# Reading a Binder Interface, Edit by Edit: YybH Family Protein from Flavobacteriaceae

Target, YybH family protein: MNFINGNITRIVERYTTDAKLFPNDSEIIEGFYDISKHFTMPENVKIVSHKIFPSEIKVVNENAYAYGTYEGTTLTPEGEKISWKGKYVNVWRKENGEWKVYLEIWNSIPL

Starting binder: MTRYRIKAEPIDGDPETAELFDGIEEEREAETTLDLLLAIQDAQIEALEAVADAGLDPDRPFRIVVEEI

The structures and the binding effects described here are all computed, not measured, and only experiments could confirm them.

## Tyr4Glu/Leu37Met

This mutant carries two edits. The binder's Tyr4, on strand 1, makes a side-chain hydrogen bond to the backbone of the target's Ile47. Its Leu37, on helix 2, packs against the target's Phe39. Glutamate replaces the first and methionine the second. Are Tyr4Glu/Leu37Met predicted to improve binding, or are they a liability?

Result: They are a predicted liability; the mutant ranks worse, and the starting design remains the incumbent. The model settles on no reliable placement for either new side chain, so neither original contact can be counted as kept. Glutamate brings a charge and loses tyrosine's aromatic ring, which may hurt beside Ile47, but the pair was tested together and the blame cannot be divided.

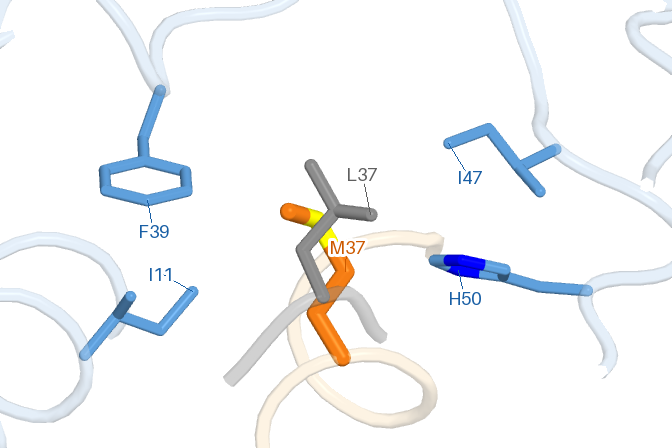
Close-up of Leu37Met, with the old side chain in gray, the new one in orange, and the target's Ile11, Phe39, Ile47 and His50 in blue. Here and below, any dashes link polar atoms that lie close in one sampled model; the text goes by what most predictions agree on, which may be fewer bonds.

## Thr33Trp

Thr33 sits on helix 2 of the binder and packs against Met41 and Ile47 of the target. The edit swaps this small side chain for the largest aromatic one. If the Thr33Trp mutant were made, would it be expected to lose grip on the target?

Result: No, its predicted grip stays about the same, and the incumbent is unchanged. Trp33 packs on the same two target residues, Met41 and Ile47. The extra aromatic surface reaches no new partner, which may be why it brings no predicted gain.

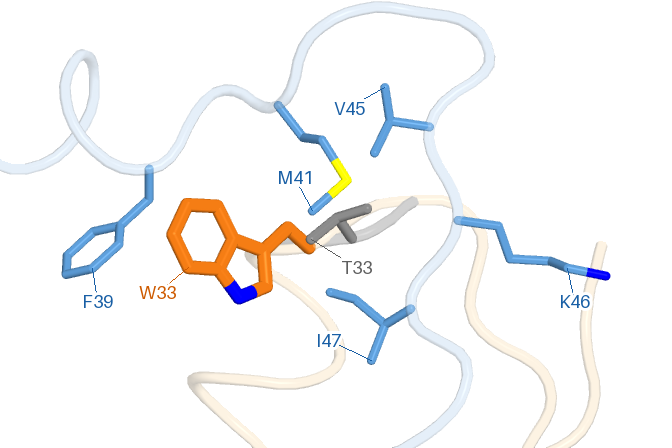
Close-up of Thr33Trp near the target's Phe39, Met41, Val45, Lys46 and Ile47.

## Ile45Met/Phe62Arg

Two binder residues change here. Ile45, on helix 2, packs on the target's Trp99. Phe62, on strand 3, packs on the target's Pro54 and Ile57. They become methionine and arginine. If you tried Ile45Met/Phe62Arg in the binder, what predicted outcome for binding would you anticipate?

Result: A decline; the mutant is predicted to bind worse, and the incumbent stays. Neither Met45 nor Arg62 has a dependable modelled position, so their contacts are uncertain. A plausible reason is that arginine puts a positive charge where an aromatic ring had met two nonpolar residues. The contribution of Ile45Met remains unknown.

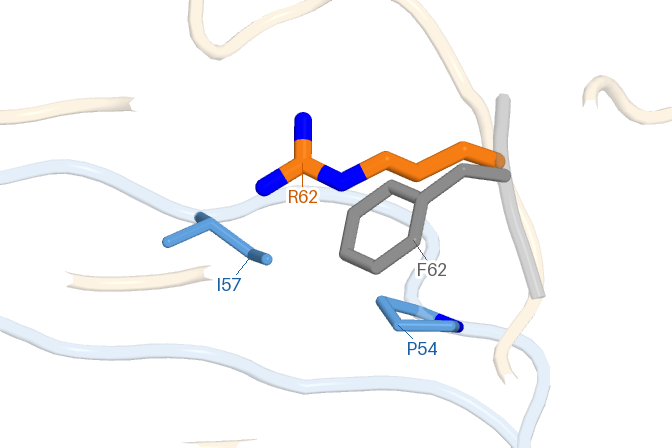
Close-up of Phe62Arg beside the target's Pro54 and Ile57.

## Leu38Trp

The binder's Leu38, on helix 2, lies against two positively charged target residues, Arg10 and Arg14. The edit puts tryptophan there. What is Leu38Trp predicted to do to affinity for the target?

Result: It leaves predicted affinity about unchanged, so leucine stays in the incumbent. Trp38 keeps Arg10 and Arg14 and adds the target's Ile11. Elsewhere, the binder's Leu48 picks up Ile57 while its Leu34 gives up Asn7. The larger ring seems to be accommodated here, but the additional contact does not translate into a predicted advantage.

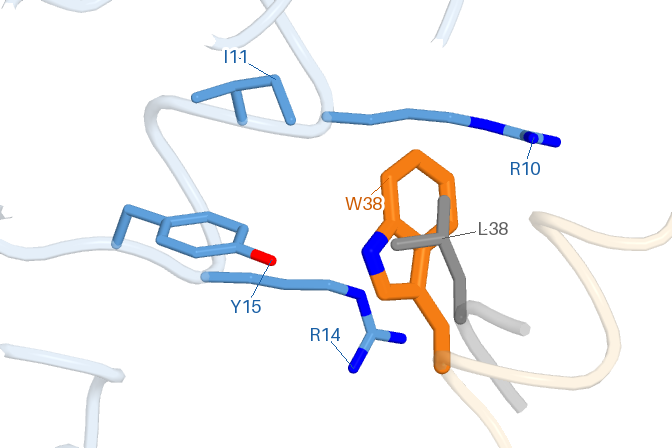
Close-up of Leu38Trp near the target's Arg10, Ile11, Arg14 and Tyr15.

## Asp35Asn/Gln41His

Both edits fall on helix 2 of the binder. Asp35 forms a salt bridge with the target's Arg10, and Gln41 hydrogen-bonds to the target's Tyr15. Asparagine and histidine take their places. True or false: relative to the incumbent, Asp35Asn/Gln41His would be predicted to favor binding.

Result: False; the mutant is predicted to disfavor binding, and the incumbent holds. No trustworthy contact can be read for Asn35 or His41. Asparagine has no charge with which to answer Arg10, so losing the salt bridge is a likely part of the decline. How much His41 adds to it cannot be told.

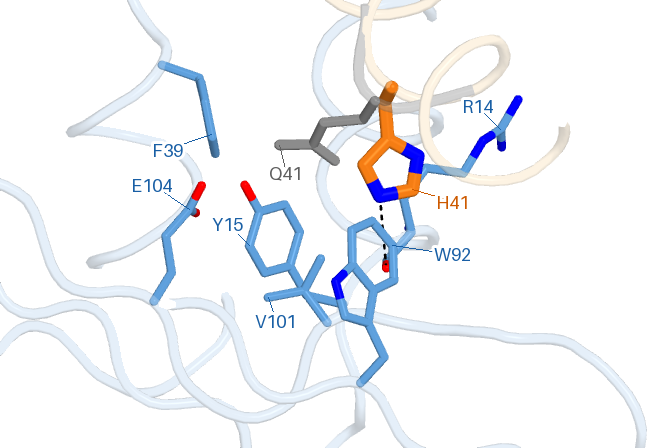
Close-up of Gln41His near the target's Arg14, Tyr15, Phe39, Trp92, Val101 and Glu104.

## Asp59Thr

Asp59 is in a loop of the binder and has no steady contact with the target. The edit replaces its negative charge with a small, neutral, polar side chain. Is Asp59Thr predicted to improve binding, or is it a liability?

Result: It is predicted to improve binding, and by a large margin. Thr59 joins the incumbent and is carried forward. Yet the new residue has no steady target contact either, so the contacts do not explain the gain. Since this edit is made alone, the predicted benefit does belong to it, whatever the cause.

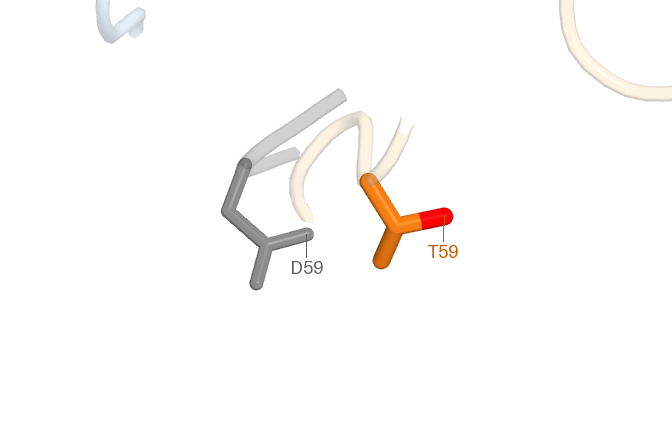
Close-up of Asp59Thr; no target residue is close enough to be drawn.

## Leu48Tyr

Leu48, on the binder's helix 2, packs against four target residues: Val59, Ala64, Trp92 and Trp99. The edit introduces tyrosine, which is larger and carries a polar hydroxyl. If the Leu48Tyr mutant were made, would it be expected to lose grip on the target?

Result: Yes, its predicted grip loosens greatly, and the incumbent keeps Leu48. Tyr48 packs only on Ile57, leaving all four former partners. The binder's Thr33 also loses Met41 and Ile47, while Gln41 trades packing on Tyr15 for Trp92 and Leu37 gains Phe39. Tyrosine is probably too bulky or too polar for the place leucine fills.

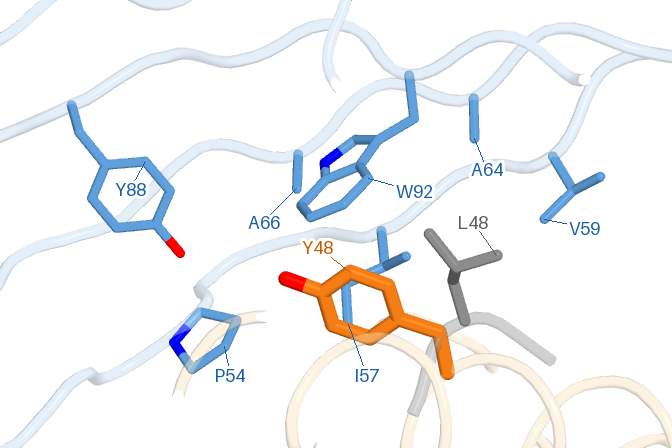
Close-up of Leu48Tyr near the target's Pro54, Ile57, Val59, Ala64, Ala66, Tyr88 and Trp92.

## Leu38Tyr

Helix 2 position 38 returns, now with a different aromatic residue. In the incumbent, the binder's Leu38 still packs on the target's Arg10 and Arg14. If you tried Leu38Tyr in the binder, what predicted outcome for binding would you anticipate?

Result: A steep decline is predicted, and Leu38 stays. On paper the new residue looks good: Tyr38 keeps both arginines and its side chain hydrogen-bonds to the backbone of the target's Ile11. Leu37 gains Phe39, but Gln41 loses packing on Tyr15 and Gln44 loses Ile52. Size alone is a poor explanation, because the larger tryptophan is predicted to be neutral here. The contacts leave the size of the drop unexplained.

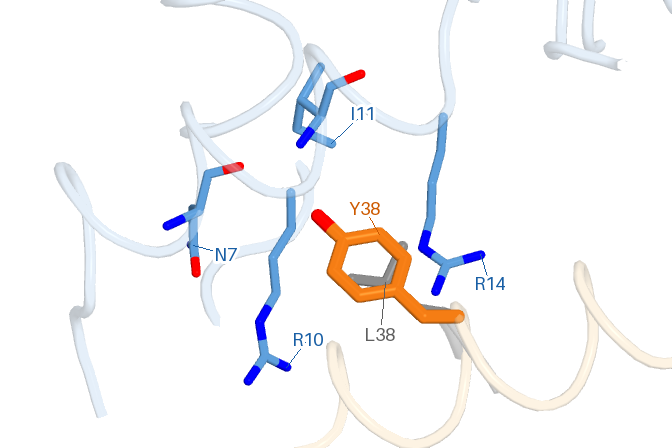
Close-up of Leu38Tyr near the target's Asn7, Arg10, Ile11 and Arg14.

## Gln41Ile/Asp57Ser

The binder's Gln41, on helix 2, hydrogen-bonds to the target's Tyr15 and packs on it. Its Asp57, in a loop, forms a salt bridge with the target's Lys58. The edits give up both polar links for isoleucine and serine. What are Gln41Ile/Asp57Ser predicted to do to affinity for the target?

Result: They raise it, by prediction, and both enter the incumbent. Ile41 packs on Arg14, Tyr15 and Trp92, while the side chain of Ser57 hydrogen-bonds to the backbone of the target's Ile57. Val51 gains Val59 and Glu67 gains Ser49; Glu49 loses Trp99. Wider nonpolar packing by Ile41 may help, although the two edits are never separated.

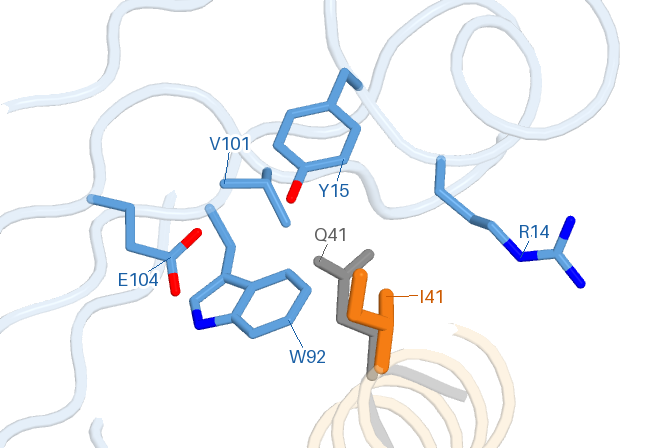
Close-up of Gln41Ile near the target's Arg14, Tyr15, Trp92, Val101 and Glu104.

## Arg63Asp

Arg63, on the binder's strand 3, packs on the target's Phe53. The edit reverses its charge from positive to negative and shortens the side chain. True or false: relative to the incumbent, Arg63Asp would be predicted to favor binding.

Result: False; predicted binding is about unaffected, and Arg63 stays. Asp63 still packs on Phe53. Around it, the binder's Tyr4 gains Ile47, Ala52 gains Trp99 and Ser57 gains Lys58, while Ile11 loses Phe53, Leu37 loses Ile47 and Ile40 loses Ile52. The retained Phe53 contact and this mixed exchange are consistent with a neutral prediction.

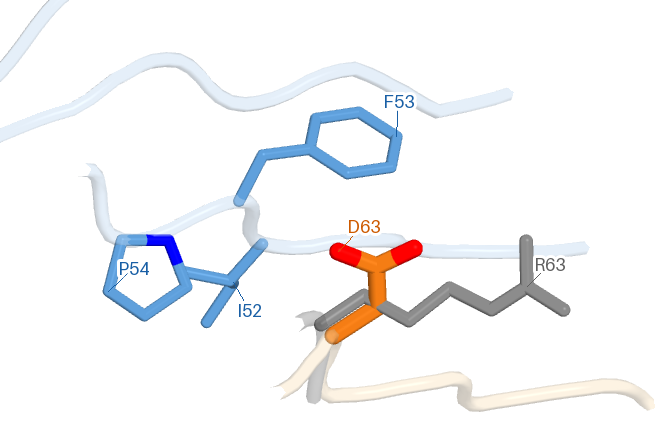
Close-up of Arg63Asp near the target's Ile52, Phe53 and Pro54.

## Thr17Val/Ile45Thr

Thr17, on helix 1 of the binder, has no steady target contact. Ile45, on helix 2, packs on the target's Trp92 and Trp99. One edit makes a residue less polar, the other makes one more polar. Are Thr17Val/Ile45Thr predicted to improve binding, or are they a liability?

Result: They are predicted to improve it, and the incumbent now carries both. Val17 remains without a steady target contact. Thr45 hydrogen-bonds to Trp92 and still packs on Trp99, so a polar partner for Trp92 may be useful. Glu49 gains Trp99; Ile41 exchanges Trp92 for Phe39, and Ile40 loses Ile52. The credit still belongs to the pair.

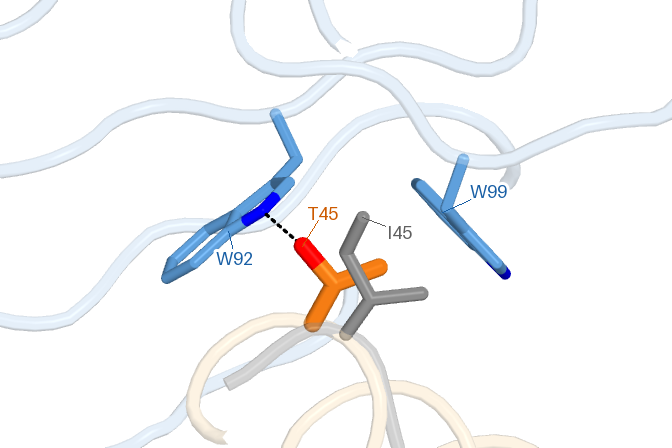
Close-up of Ile45Thr beside the target's Trp92 and Trp99.

## Lys7Arg

Lys7 lies on the binder's strand 1, without steady contact with the target. Arginine keeps the positive charge but is a larger side chain. If the Lys7Arg mutant were made, would it be expected to lose grip on the target?

Result: Yes, the predicted loss of grip is large, and Lys7 is retained. Arg7 makes no steady target contact either. Other binder residues shift: Tyr4 gains Ile47, Thr45 gains packing on Trp92 and Ser57 gains Lys58, while Ile11 loses Phe53, Ile41 loses Phe39 and Gln44 loses Trp92. These scattered changes do not account for so large an effect.

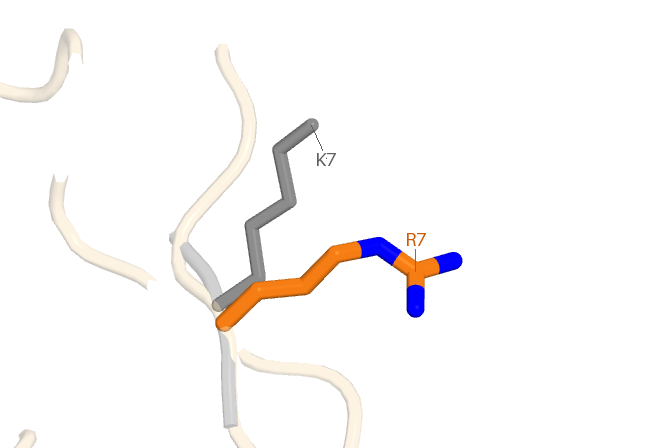
Close-up of Lys7Arg; no target residue is close enough to be drawn.

## Gln44Val/Ser57Lys

Gln44, on the binder's helix 2, packs on the target's Ile52 and Trp92 and hydrogen-bonds to Asn90. Ser57, in a loop, uses its side chain to hydrogen-bond to the backbone of the target's Ile57. They become valine and lysine. If you tried Gln44Val/Ser57Lys in the binder, what predicted outcome for binding would you anticipate?

Result: A large decline is predicted, and neither edit is kept. Val44 holds only Trp92, and Lys57 has just a marginal contact with Ile57. Asp35 swaps its Arg10 salt bridge for a hydrogen bond to Asn7, Leu34 trades Asn7 for Ile8, Leu38 gains Ile11 and Leu37 loses Phe39. Valine's side chain cannot hydrogen-bond to Asn90, a likely cost, though the two edits' shares are unknown.

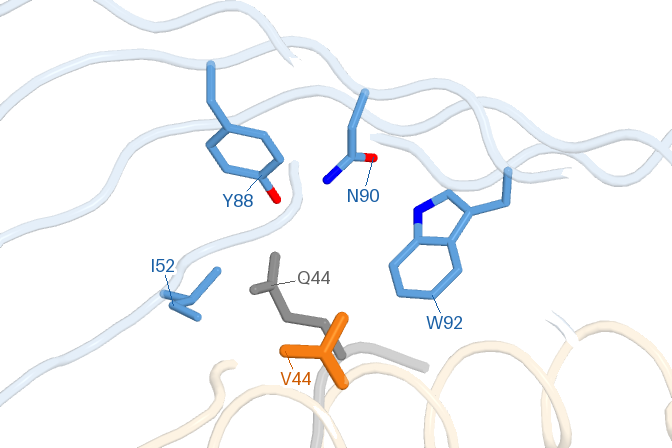
Close-up of Gln44Val near the target's Ile52, Tyr88, Asn90 and Trp92.

## Leu36Val

Leu36, on the binder's helix 2, packs on the target's Ile47. Valine is also nonpolar but slightly smaller. What is Leu36Val predicted to do to affinity for the target?

Result: It raises predicted affinity, and Val36 enters the incumbent. It packs on Ile47 just as leucine did. The binder's Leu34 and Leu38 both gain Ile11, while Gln44 loses Trp92 and Thr45 loses Trp99. The smaller side chain may suit this spot better, but the direct contact alone does not show why.

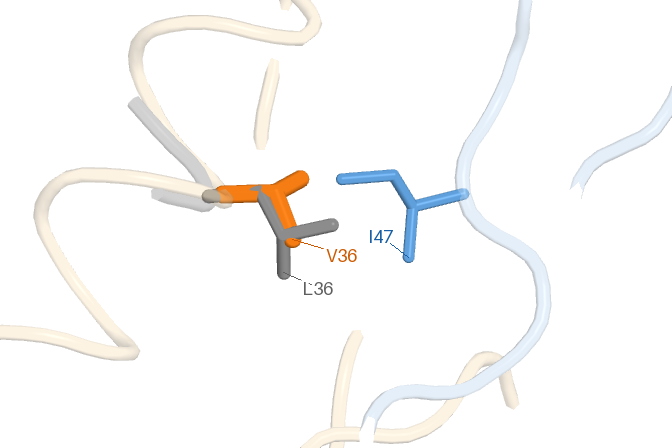
Close-up of Leu36Val beside the target's Ile47.

## Arg63Asp, with Val36 in place

The strand 3 charge reversal appears again, now in an incumbent that also carries Val17, Thr45 and Val36. Arg63 of the binder still packs on the target's Phe53. True or false: relative to this incumbent, Arg63Asp would be predicted to favor binding.

Result: False; this time it is predicted to disfavor binding, and Arg63 stays. Asp63 again keeps Phe53. Thr2 gains Lys46 and Thr45 gains packing on Trp92 and Trp99, but Ile11 loses Phe53 and Ser57 loses its hydrogen bond to the backbone of Ile57. That lost bond may contribute. The same edit was predicted neutral earlier, so its effect appears to depend on the surrounding sequence.

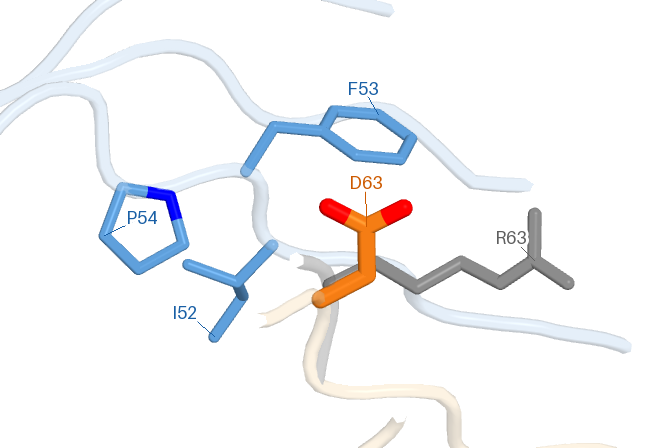
Close-up of Arg63Asp in the later incumbent, near the target's Ile52, Phe53 and Pro54.

## Asp35Ser/Asp42Tyr

Two acidic residues on the binder's helix 2 change together. Asp35 forms a salt bridge with the target's Arg10, and Asp42 forms one with Arg14. Serine and tyrosine are both uncharged. Are Asp35Ser/Asp42Tyr predicted to improve binding, or are they a liability?

Result: They are a large predicted liability, and both aspartates stay. Ser35 makes only a faint contact with Asn7; Tyr42 packs on Arg14 but cannot replace the salt bridge. Leu34 trades Ile11 for Ile8 and Met41, Ile41 gains Ile11, Leu37 loses Phe39 and Leu38 loses Arg14. Removing two negative charges that face two arginines is a likely cause, shared between the edits.

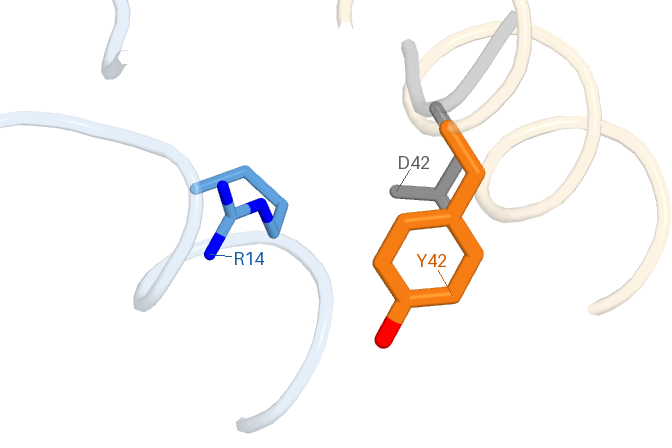
Close-up of Asp42Tyr beside the target's Arg14.

## The design that stands

The best design is the incumbent carrying Thr17Val, Leu36Val, Gln41Ile, Ile45Thr, Asp57Ser and Asp59Thr. It is predicted to bind far better than the starting binder.

Final binder: MTRYRIKAEPIDGDPEVAELFDGIEEEREAETTLDVLLAIIDAQTEALEAVADAGLSPTRPFRIVVEEI

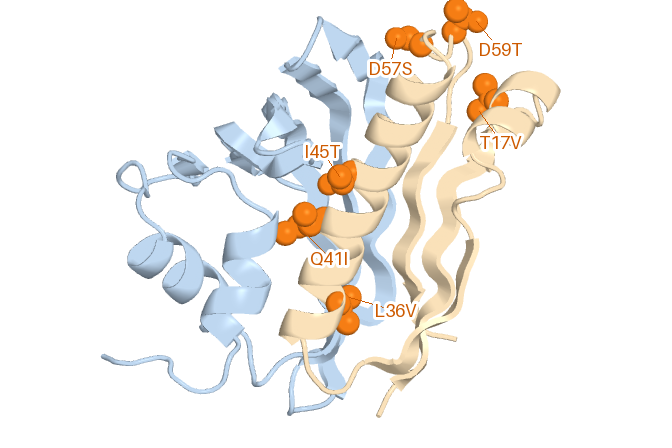
The whole final complex, target in pale blue and binder in pale orange, with the side chains that differ from the start shown as orange spheres.

## What this target wants from a binder

The predictions favor a helix 2 that combines nonpolar packing with well-placed charge. Leu48 is the clearest nonpolar anchor, set against Ala64, Trp92 and Trp99 of the target; tyrosine there is predicted to be very costly. Position 36 favors compact valine against Ile47. At 38, leucine serves well and tryptophan is tolerated, but tyrosine is not.

Aspartates at 35 and 42 suit the target's Arg10 and Arg14. Every mutant that neutralizes one or both is predicted to be worse, though always with two edits at once. Gln44 reaches Asn90, Thr45 reaches Trp92, and Ile41 packs on Arg14, Tyr15 and Phe39; these preferences also come from paired edits.

At the other edge, strand 3 pairs its backbone with the target's strand through Ile64, Val66 and Glu68, an arrangement no edit tests directly. Phe62 suits nonpolar Pro54 and Ile57, and arginine there is best avoided, with the caution that it was tried in a pair. Arg63 is the safer choice, since aspartate ranges from neutral to harmful.

Finally, contacts are not the whole story. Thr59 and Lys7 touch nothing steadily, yet the predictions strongly favor keeping both.